The target is a lipoyl-binding domain-containing protein from Planctomycetaceae, and the sequence here may be just one domain of it. The site spans loops, a short helical stretch and strands, with many nonpolar side chains and a few acidic ones. The binder is a nanobody (VHH).

Target sequence: MPRHFPTEPDFNPQETTALTAPHPGIDPAVEISGEITAWYLRNSEEFAAGDLLYQITWPGLVIDVSAETSGLLVRILAKLRDPVEPGQQVALVQLTNTI

Starting nanobody: QVQLQESGGGLVQAGGSLRLSCAASGNISSIWFTGWYRQAPGKERELVAGIFVNDIPVYADSVKGRFTISRDNAKNTVYLQMNSLKPEDTAVYYCAVVRVVYSARPEFYRYWGQGTQVTVSS

All structures and binding effects here are model predictions, so experiments might show something different. Numbering is sequential along each chain and follows no antibody scheme. Each step mutates the parent sequence, meaning the best binder so far.

## Step 1: F33M

Phe33 in the binder's CDR1 rests against target Ile26. With F33M, predicted binding stays put. Methionine reaches the same residue, suggesting that this contact does not require a ring. The parent sequence is unchanged.

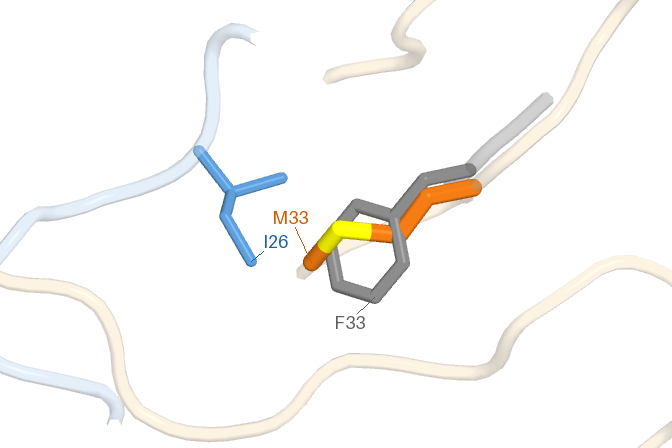
F33M beside target Ile26, with the old side chain in gray, the new one in orange and the target in blue. Throughout, dashed lines are the polar contacts of just the one model drawn; a bond that most other predictions lack is treated as absent in the text.

## Step 2: W32Y and F33V

Trp32 in CDR1 contacts target Pro24, Ile26, Ile32, Trp58 and Leu61, and hydrogen-bonds to the backbone of target Pro59. Its neighbor Phe33 touches target Ile26. The predicted outcome of W32Y with F33V is a loss of affinity, and both are dropped. The variant cannot be placed reliably. Smaller side chains may underfill this nonpolar patch, but either mutation could be responsible.

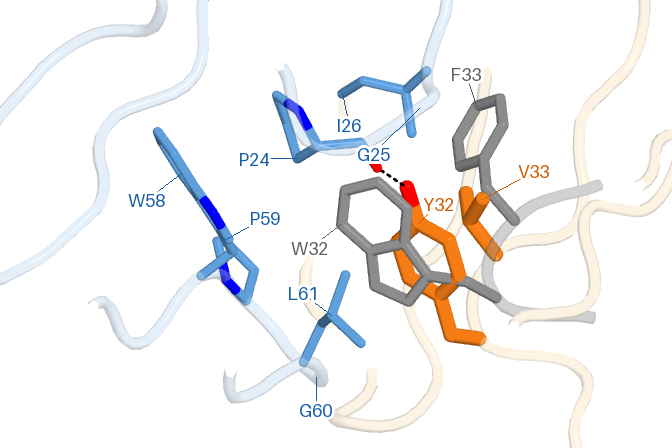
W32Y and F33V with target residues including Pro24, Ile26, Trp58, Pro59 and Leu61.

## Step 3: V100F and P106A

In CDR3, Val100 touches target Leu61 and Pro106 touches target Ile63. With V100F and P106A in place, the target is predicted to be engaged about as well as by the parent sequence, which stays. Phe100 spans both target residues, while Ala106 retains the proline's contact. The mutations may each matter little, or may offset one another.

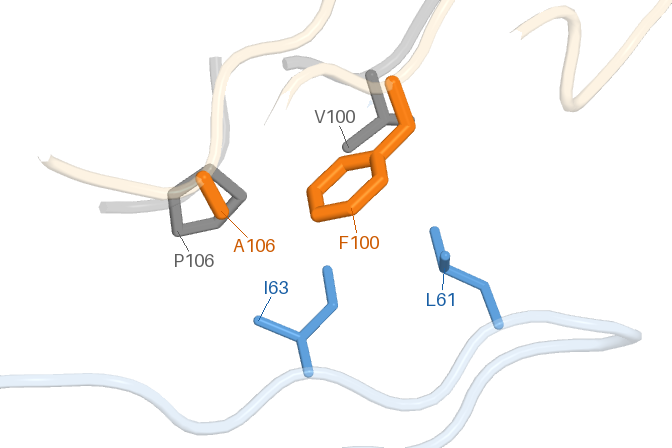
V100F and P106A with target Leu61 and Ile63.

## Step 4: F52G, Y102F and F108V

Phe52 in CDR2 lies against target Ile26, Ile32 and Pro59. In CDR3, Tyr102 meets target Ile63, and Phe108 covers target His23, Pro24 and Leu61. With F52G, Y102F and F108V, modelled binding falls sharply, and none is kept. No dependable pose emerges. Removing two rings probably costs much hydrophobic packing, though the three effects cannot be separated.

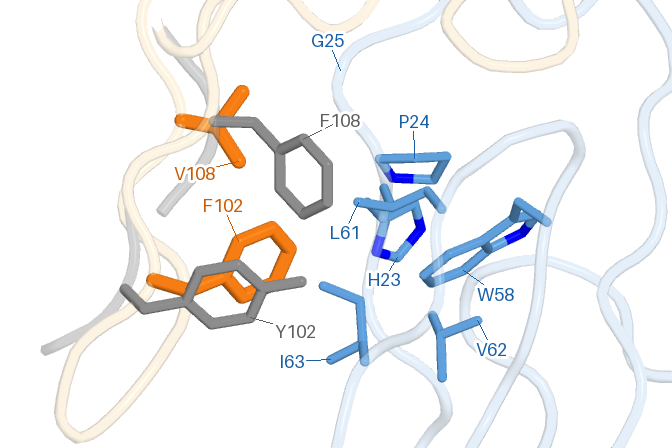
F108V and Y102F laid onto the earlier design's pose, with target residues including His23, Pro24, Leu61 and Ile63.

## Step 5: F108E

F108E replaces only the CDR3 ring that covers target His23, Pro24 and Leu61. The prediction is lower affinity, so Phe108 stays. The new contacts are uncertain, but a carboxylate would likely pay a price for shedding water against this mostly nonpolar surface.

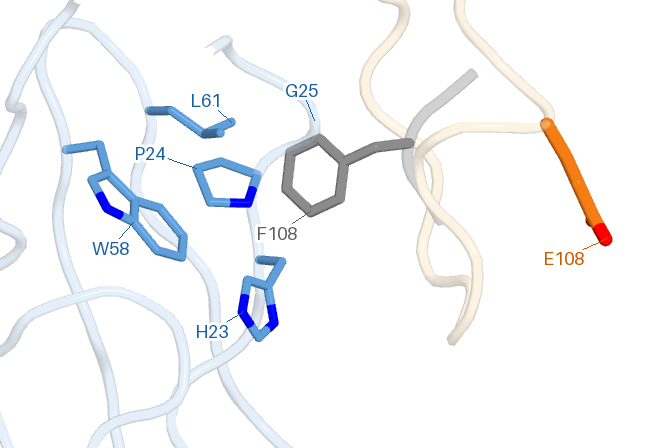
F108E laid onto the earlier design's pose, with target His23, Pro24, Gly25, Trp58 and Leu61.

## Step 6: F52W

F52W enlarges the CDR2 ring that meets target Ile26, Ile32 and Pro59. The variant is expected to engage the target less well than the parent sequence and is set aside. Its position on the target is unclear. Tryptophan may fit poorly in a space that suits phenylalanine.

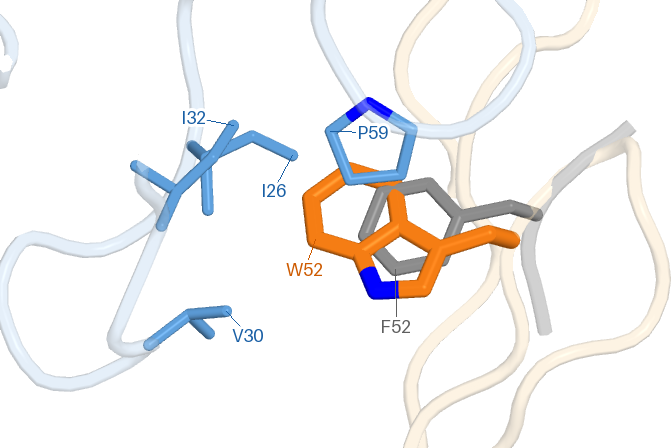
F52W with target Ile26, Val30, Ile32 and Pro59.

## Step 7: F33I and N54W

Phe33 in CDR1 touches target Ile26, while Asn54 in CDR2 sits against target Pro59 and Gly60. With F33I and N54W, computed binding goes down steeply, and both are discarded. There is no trustworthy pose to inspect. Tryptophan might crowd the target's proline-glycine loop, although the branched isoleucine could also contribute.

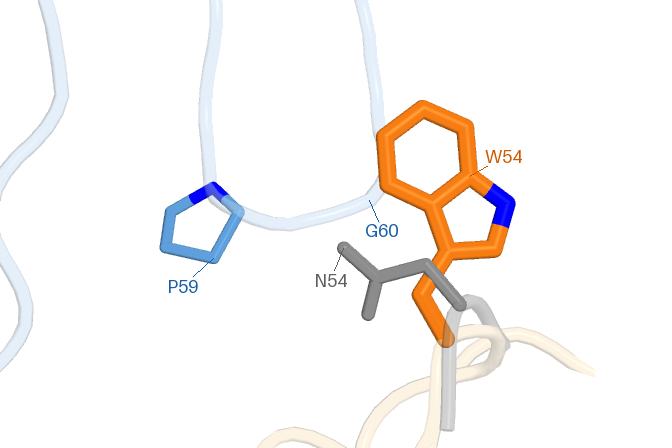
N54W with target Pro59 and Gly60.

## Step 8: F52M

F52M puts a flexible chain in place of the CDR2 ring that contacts target Ile26, Ile32 and Pro59. The predicted outcome is a loss of affinity, and Phe52 stays. Methionine's contacts cannot be assigned with confidence. Since tryptophan also loses, this position seems to need phenylalanine's shape as well as its hydrophobicity.

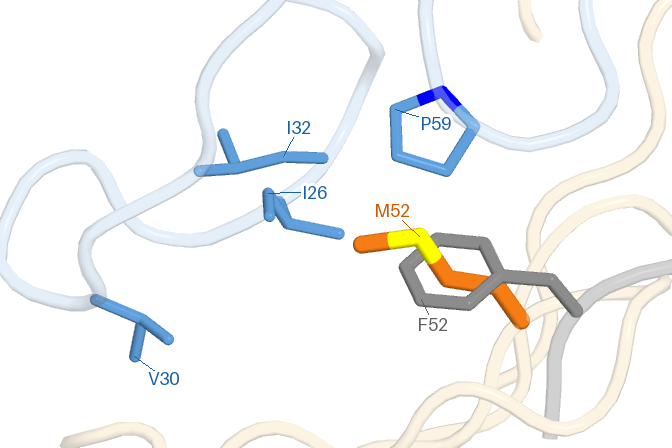
F52M with target Ile26, Val30, Ile32 and Pro59.

## Step 9: W32M and Y102V

Trp32 in CDR1 fills the patch around target Ile26 and Trp58, and Tyr102 in CDR3 leans on target Ile63. With W32M and Y102V in place, modelled engagement is far poorer, so the parent sequence stands. No clear binding arrangement is found. Methionine cannot reproduce tryptophan's hydrogen bond to target Pro59, which may be part of the cost.

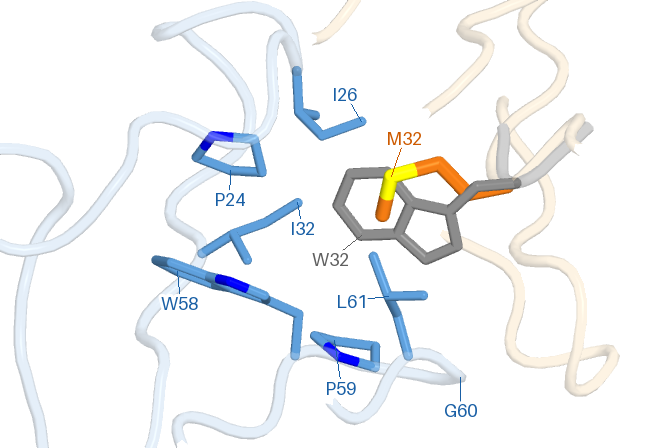
W32M with target residues including Pro24, Ile26, Ile32, Trp58, Pro59 and Leu61.

## Step 10: V58Y

Val58 in CDR2 touches Val30 in the target's helix. With V58Y, predicted binding goes up, and the variant becomes the parent sequence. Tyr58 reaches target Ala29 as well as Val30, and binder Phe108 gains a contact with target Trp58. The larger side chain probably helps by covering more of the helix's nonpolar surface.

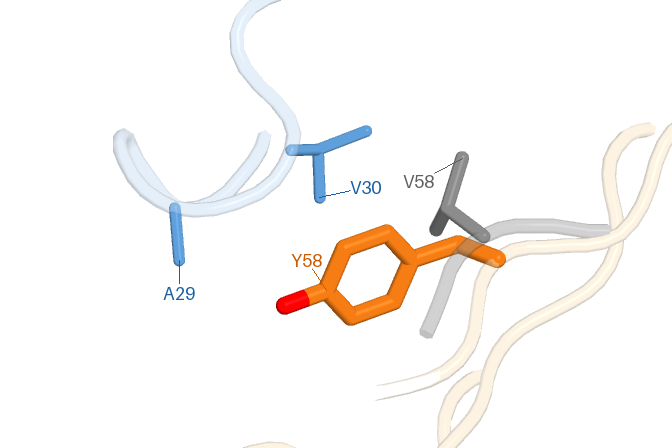
V58Y with target Ala29 and Val30.

## Step 11: V100F and A104G

In CDR3, Val100 contacts target Leu61, and Ala104 only grazes target Ser66. For V100F with A104G, the predicted outcome is a gain of affinity, and both are carried forward.

Phe100 adds target Ile63, while Gly104 remains marginal. Binder Tyr37 loses its packing against target Asp27, binder Arg110 loses its salt bridge to that residue, and binder Phe108 leaves target Trp58. Broader strand coverage may outweigh these losses. However, V100F brings no predicted gain alongside P106A in step 3, so the surrounding loop may matter too.

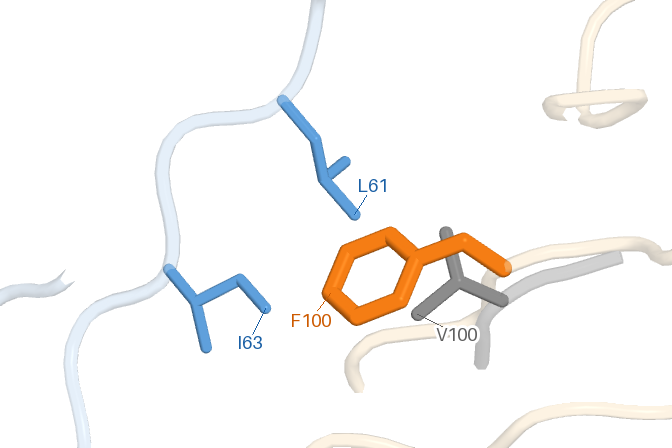
V100F with target Leu61 and Ile63.

## Step 12: V98L

Val98 in CDR3 sits against target Ile26. With V98L in place, the target is expected to be engaged about as well as by the parent sequence, which is retained. Leucine keeps the contact. Binder Tyr37 and Phe108 regain their packing against target Asp27 and Trp58, respectively, without evident benefit.

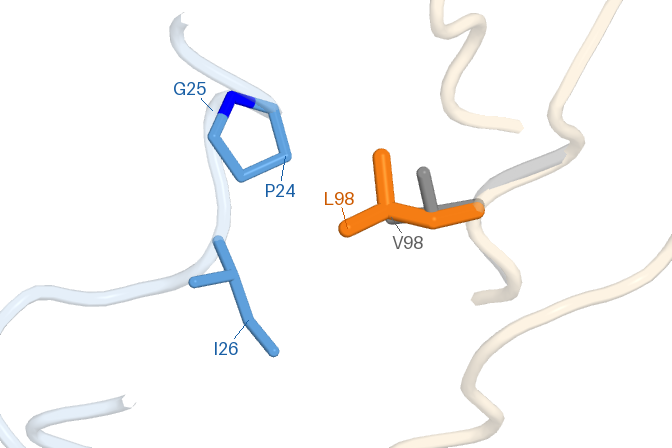
V98L with target Pro24, Gly25 and Ile26.

## Step 13: I56K, V98L and F100V

Ile56 in CDR2 just brushes target Pro59. In CDR3, Val98 meets target Ile26, and Phe100 spans target Leu61 and Ile63. With I56K, V98L and F100V, computed binding holds about level, and the set is not adopted.

Lys56 settles against target Pro59, Leu98 adds target Gly25, and Val100 gives up target Ile63. Among other shifts, binder Arg110 recovers its salt bridge to target Asp27. The gains may balance the loss of the ring.

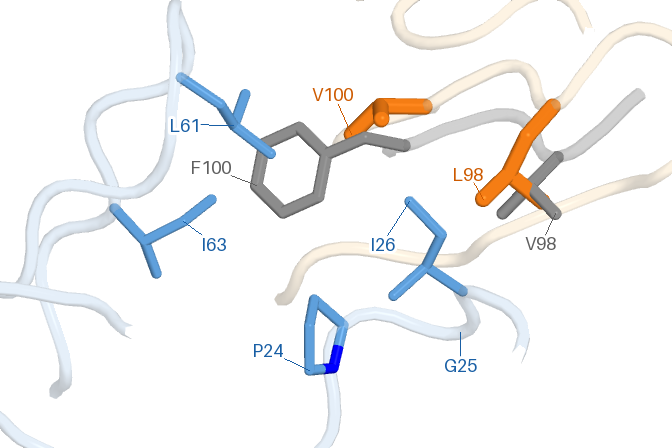
V98L and F100V with target Pro24, Gly25, Ile26, Leu61 and Ile63.

## Step 14: S30G, I56K and V98L

Ser30 in CDR1 has no lasting target contact, while binder Ile56 skims target Pro59 and binder Val98 touches target Ile26. The prediction for S30G, I56K and V98L is higher affinity, and all three enter the parent sequence.

Gly30 has no stable contact either, Leu98 stays on target Ile26, and Lys56 lies against target Pro59, presumably through its aliphatic stem. Binder Tyr102 gains packing with target Ile63 and a hydrogen bond to the backbone of target Ser66, and binder Arg105 now presses against target Glu68. The advantage over step 13 could come from keeping Phe100, from Gly30 or from both.

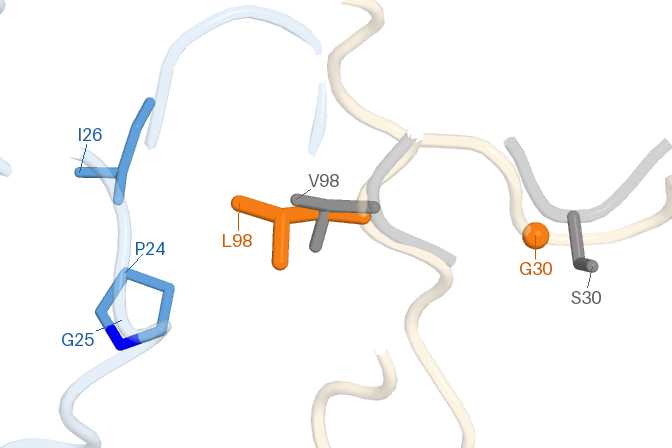
V98L and S30G, with target Pro24, Gly25 and Ile26.

## Step 15: F100M

Phe100 in CDR3 bridges target Leu61 and Ile63. With F100M, the target is predicted to be engaged less well than by the parent sequence, so phenylalanine stays. Methionine reaches only target Leu61, and the contacts just gained by binder Tyr102 and Arg105 disappear. The ring may both cover the strand and position the rest of the loop.

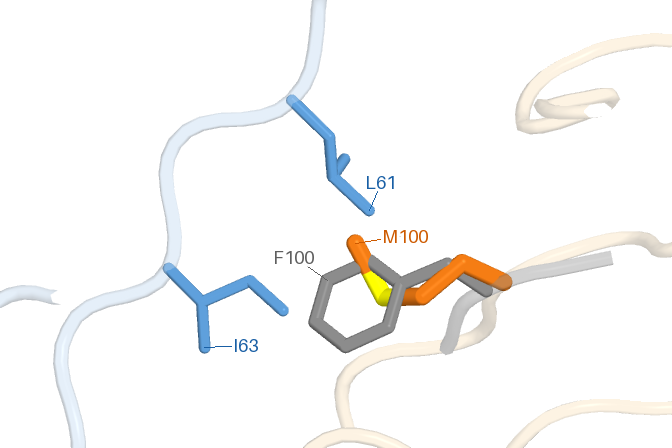
F100M with target Leu61 and Ile63.

## Step 16: R105G

Arg105 in CDR3 lies against target Glu68 and forms a salt bridge with it. With R105G, modelled binding stays put, and the parent sequence is kept. Glycine makes no lasting contact. The salt bridge seems to add little, perhaps because water competes for both charges.

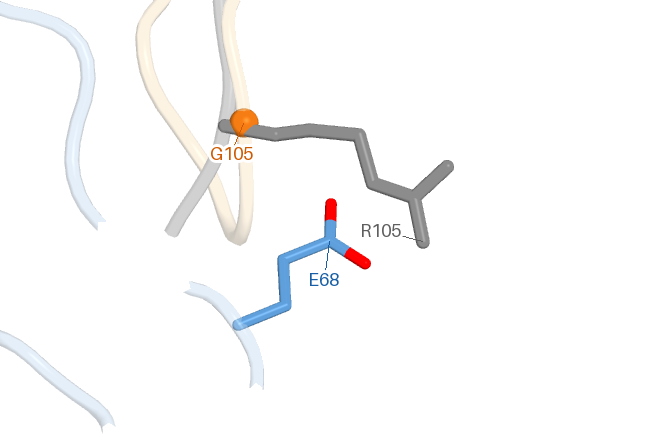
R105G with target Glu68.

## Step 17: Y58V and F100V

Y58V and F100V restore the starting valines where CDR2 covers target Ala29 and Val30 and CDR3 covers target Leu61 and Ile63. The predicted outcome is a loss of affinity, so both rings stay. The valines miss target Ala29 and Ile63. Among other shifts, binder Tyr102 trades target Ile63 and Ser66 for a hydrogen bond to the backbone of target Val62. Shorter reach is a likely cause, consistent with steps 10 and 15.

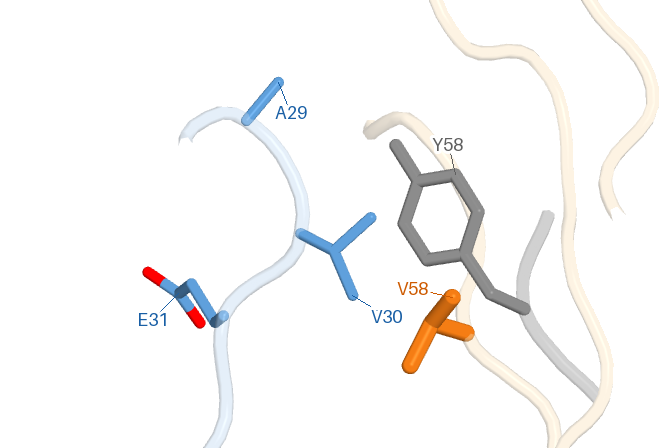
Y58V with target Ala29, Val30 and Glu31.

## The resulting design

The best design comes from step 14 and carries S30G, I56K, V58Y, V98L, V100F and A104G. It is predicted to bind far better than the starting nanobody, with moderate confidence in the modelled interface.

Final sequence: QVQLQESGGGLVQAGGSLRLSCAASGNISGIWFTGWYRQAPGKERELVAGIFVNDKPYYADSVKGRFTISRDNAKNTVYLQMNSLKPEDTAVYYCAVLRFVYSGRPEFYRYWGQGTQVTVSS

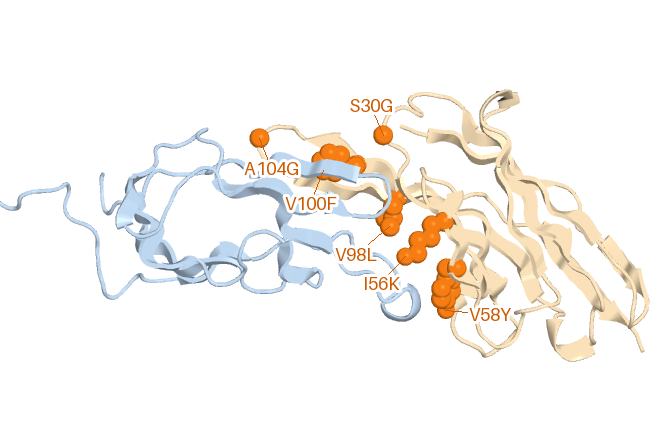
The whole final complex, with the target in pale blue, the binder in pale orange and the side chains that differ from the start as orange spheres.

## What this target wants

The predictions favor aromatic side chains spread over the target's nonpolar surface. Binder Trp32, Phe52 and Phe108 form the apparent core, around target Pro24, Ile26, Ile32, Trp58, Pro59 and Leu61. Single mutations support both phenylalanines, whereas Trp32 is only tested alongside other changes. Tyrosine at binder position 58 extends coverage over the helix, and phenylalanine at 100 spans target Leu61 and Ile63.

Other binder positions look more forgiving: 33 accepts methionine, 98 takes valine or leucine, and 105 can lose its salt bridge. Lys56, Gly30 and Gly104 accompany predicted gains, but their individual worth is unknown.

The predictions disfavor an acidic residue at binder position 108, tryptophan or methionine at 52, and methionine at 100. They also argue against combinations that shrink Trp32, strip rings from the interface or put a bulky side chain at 54.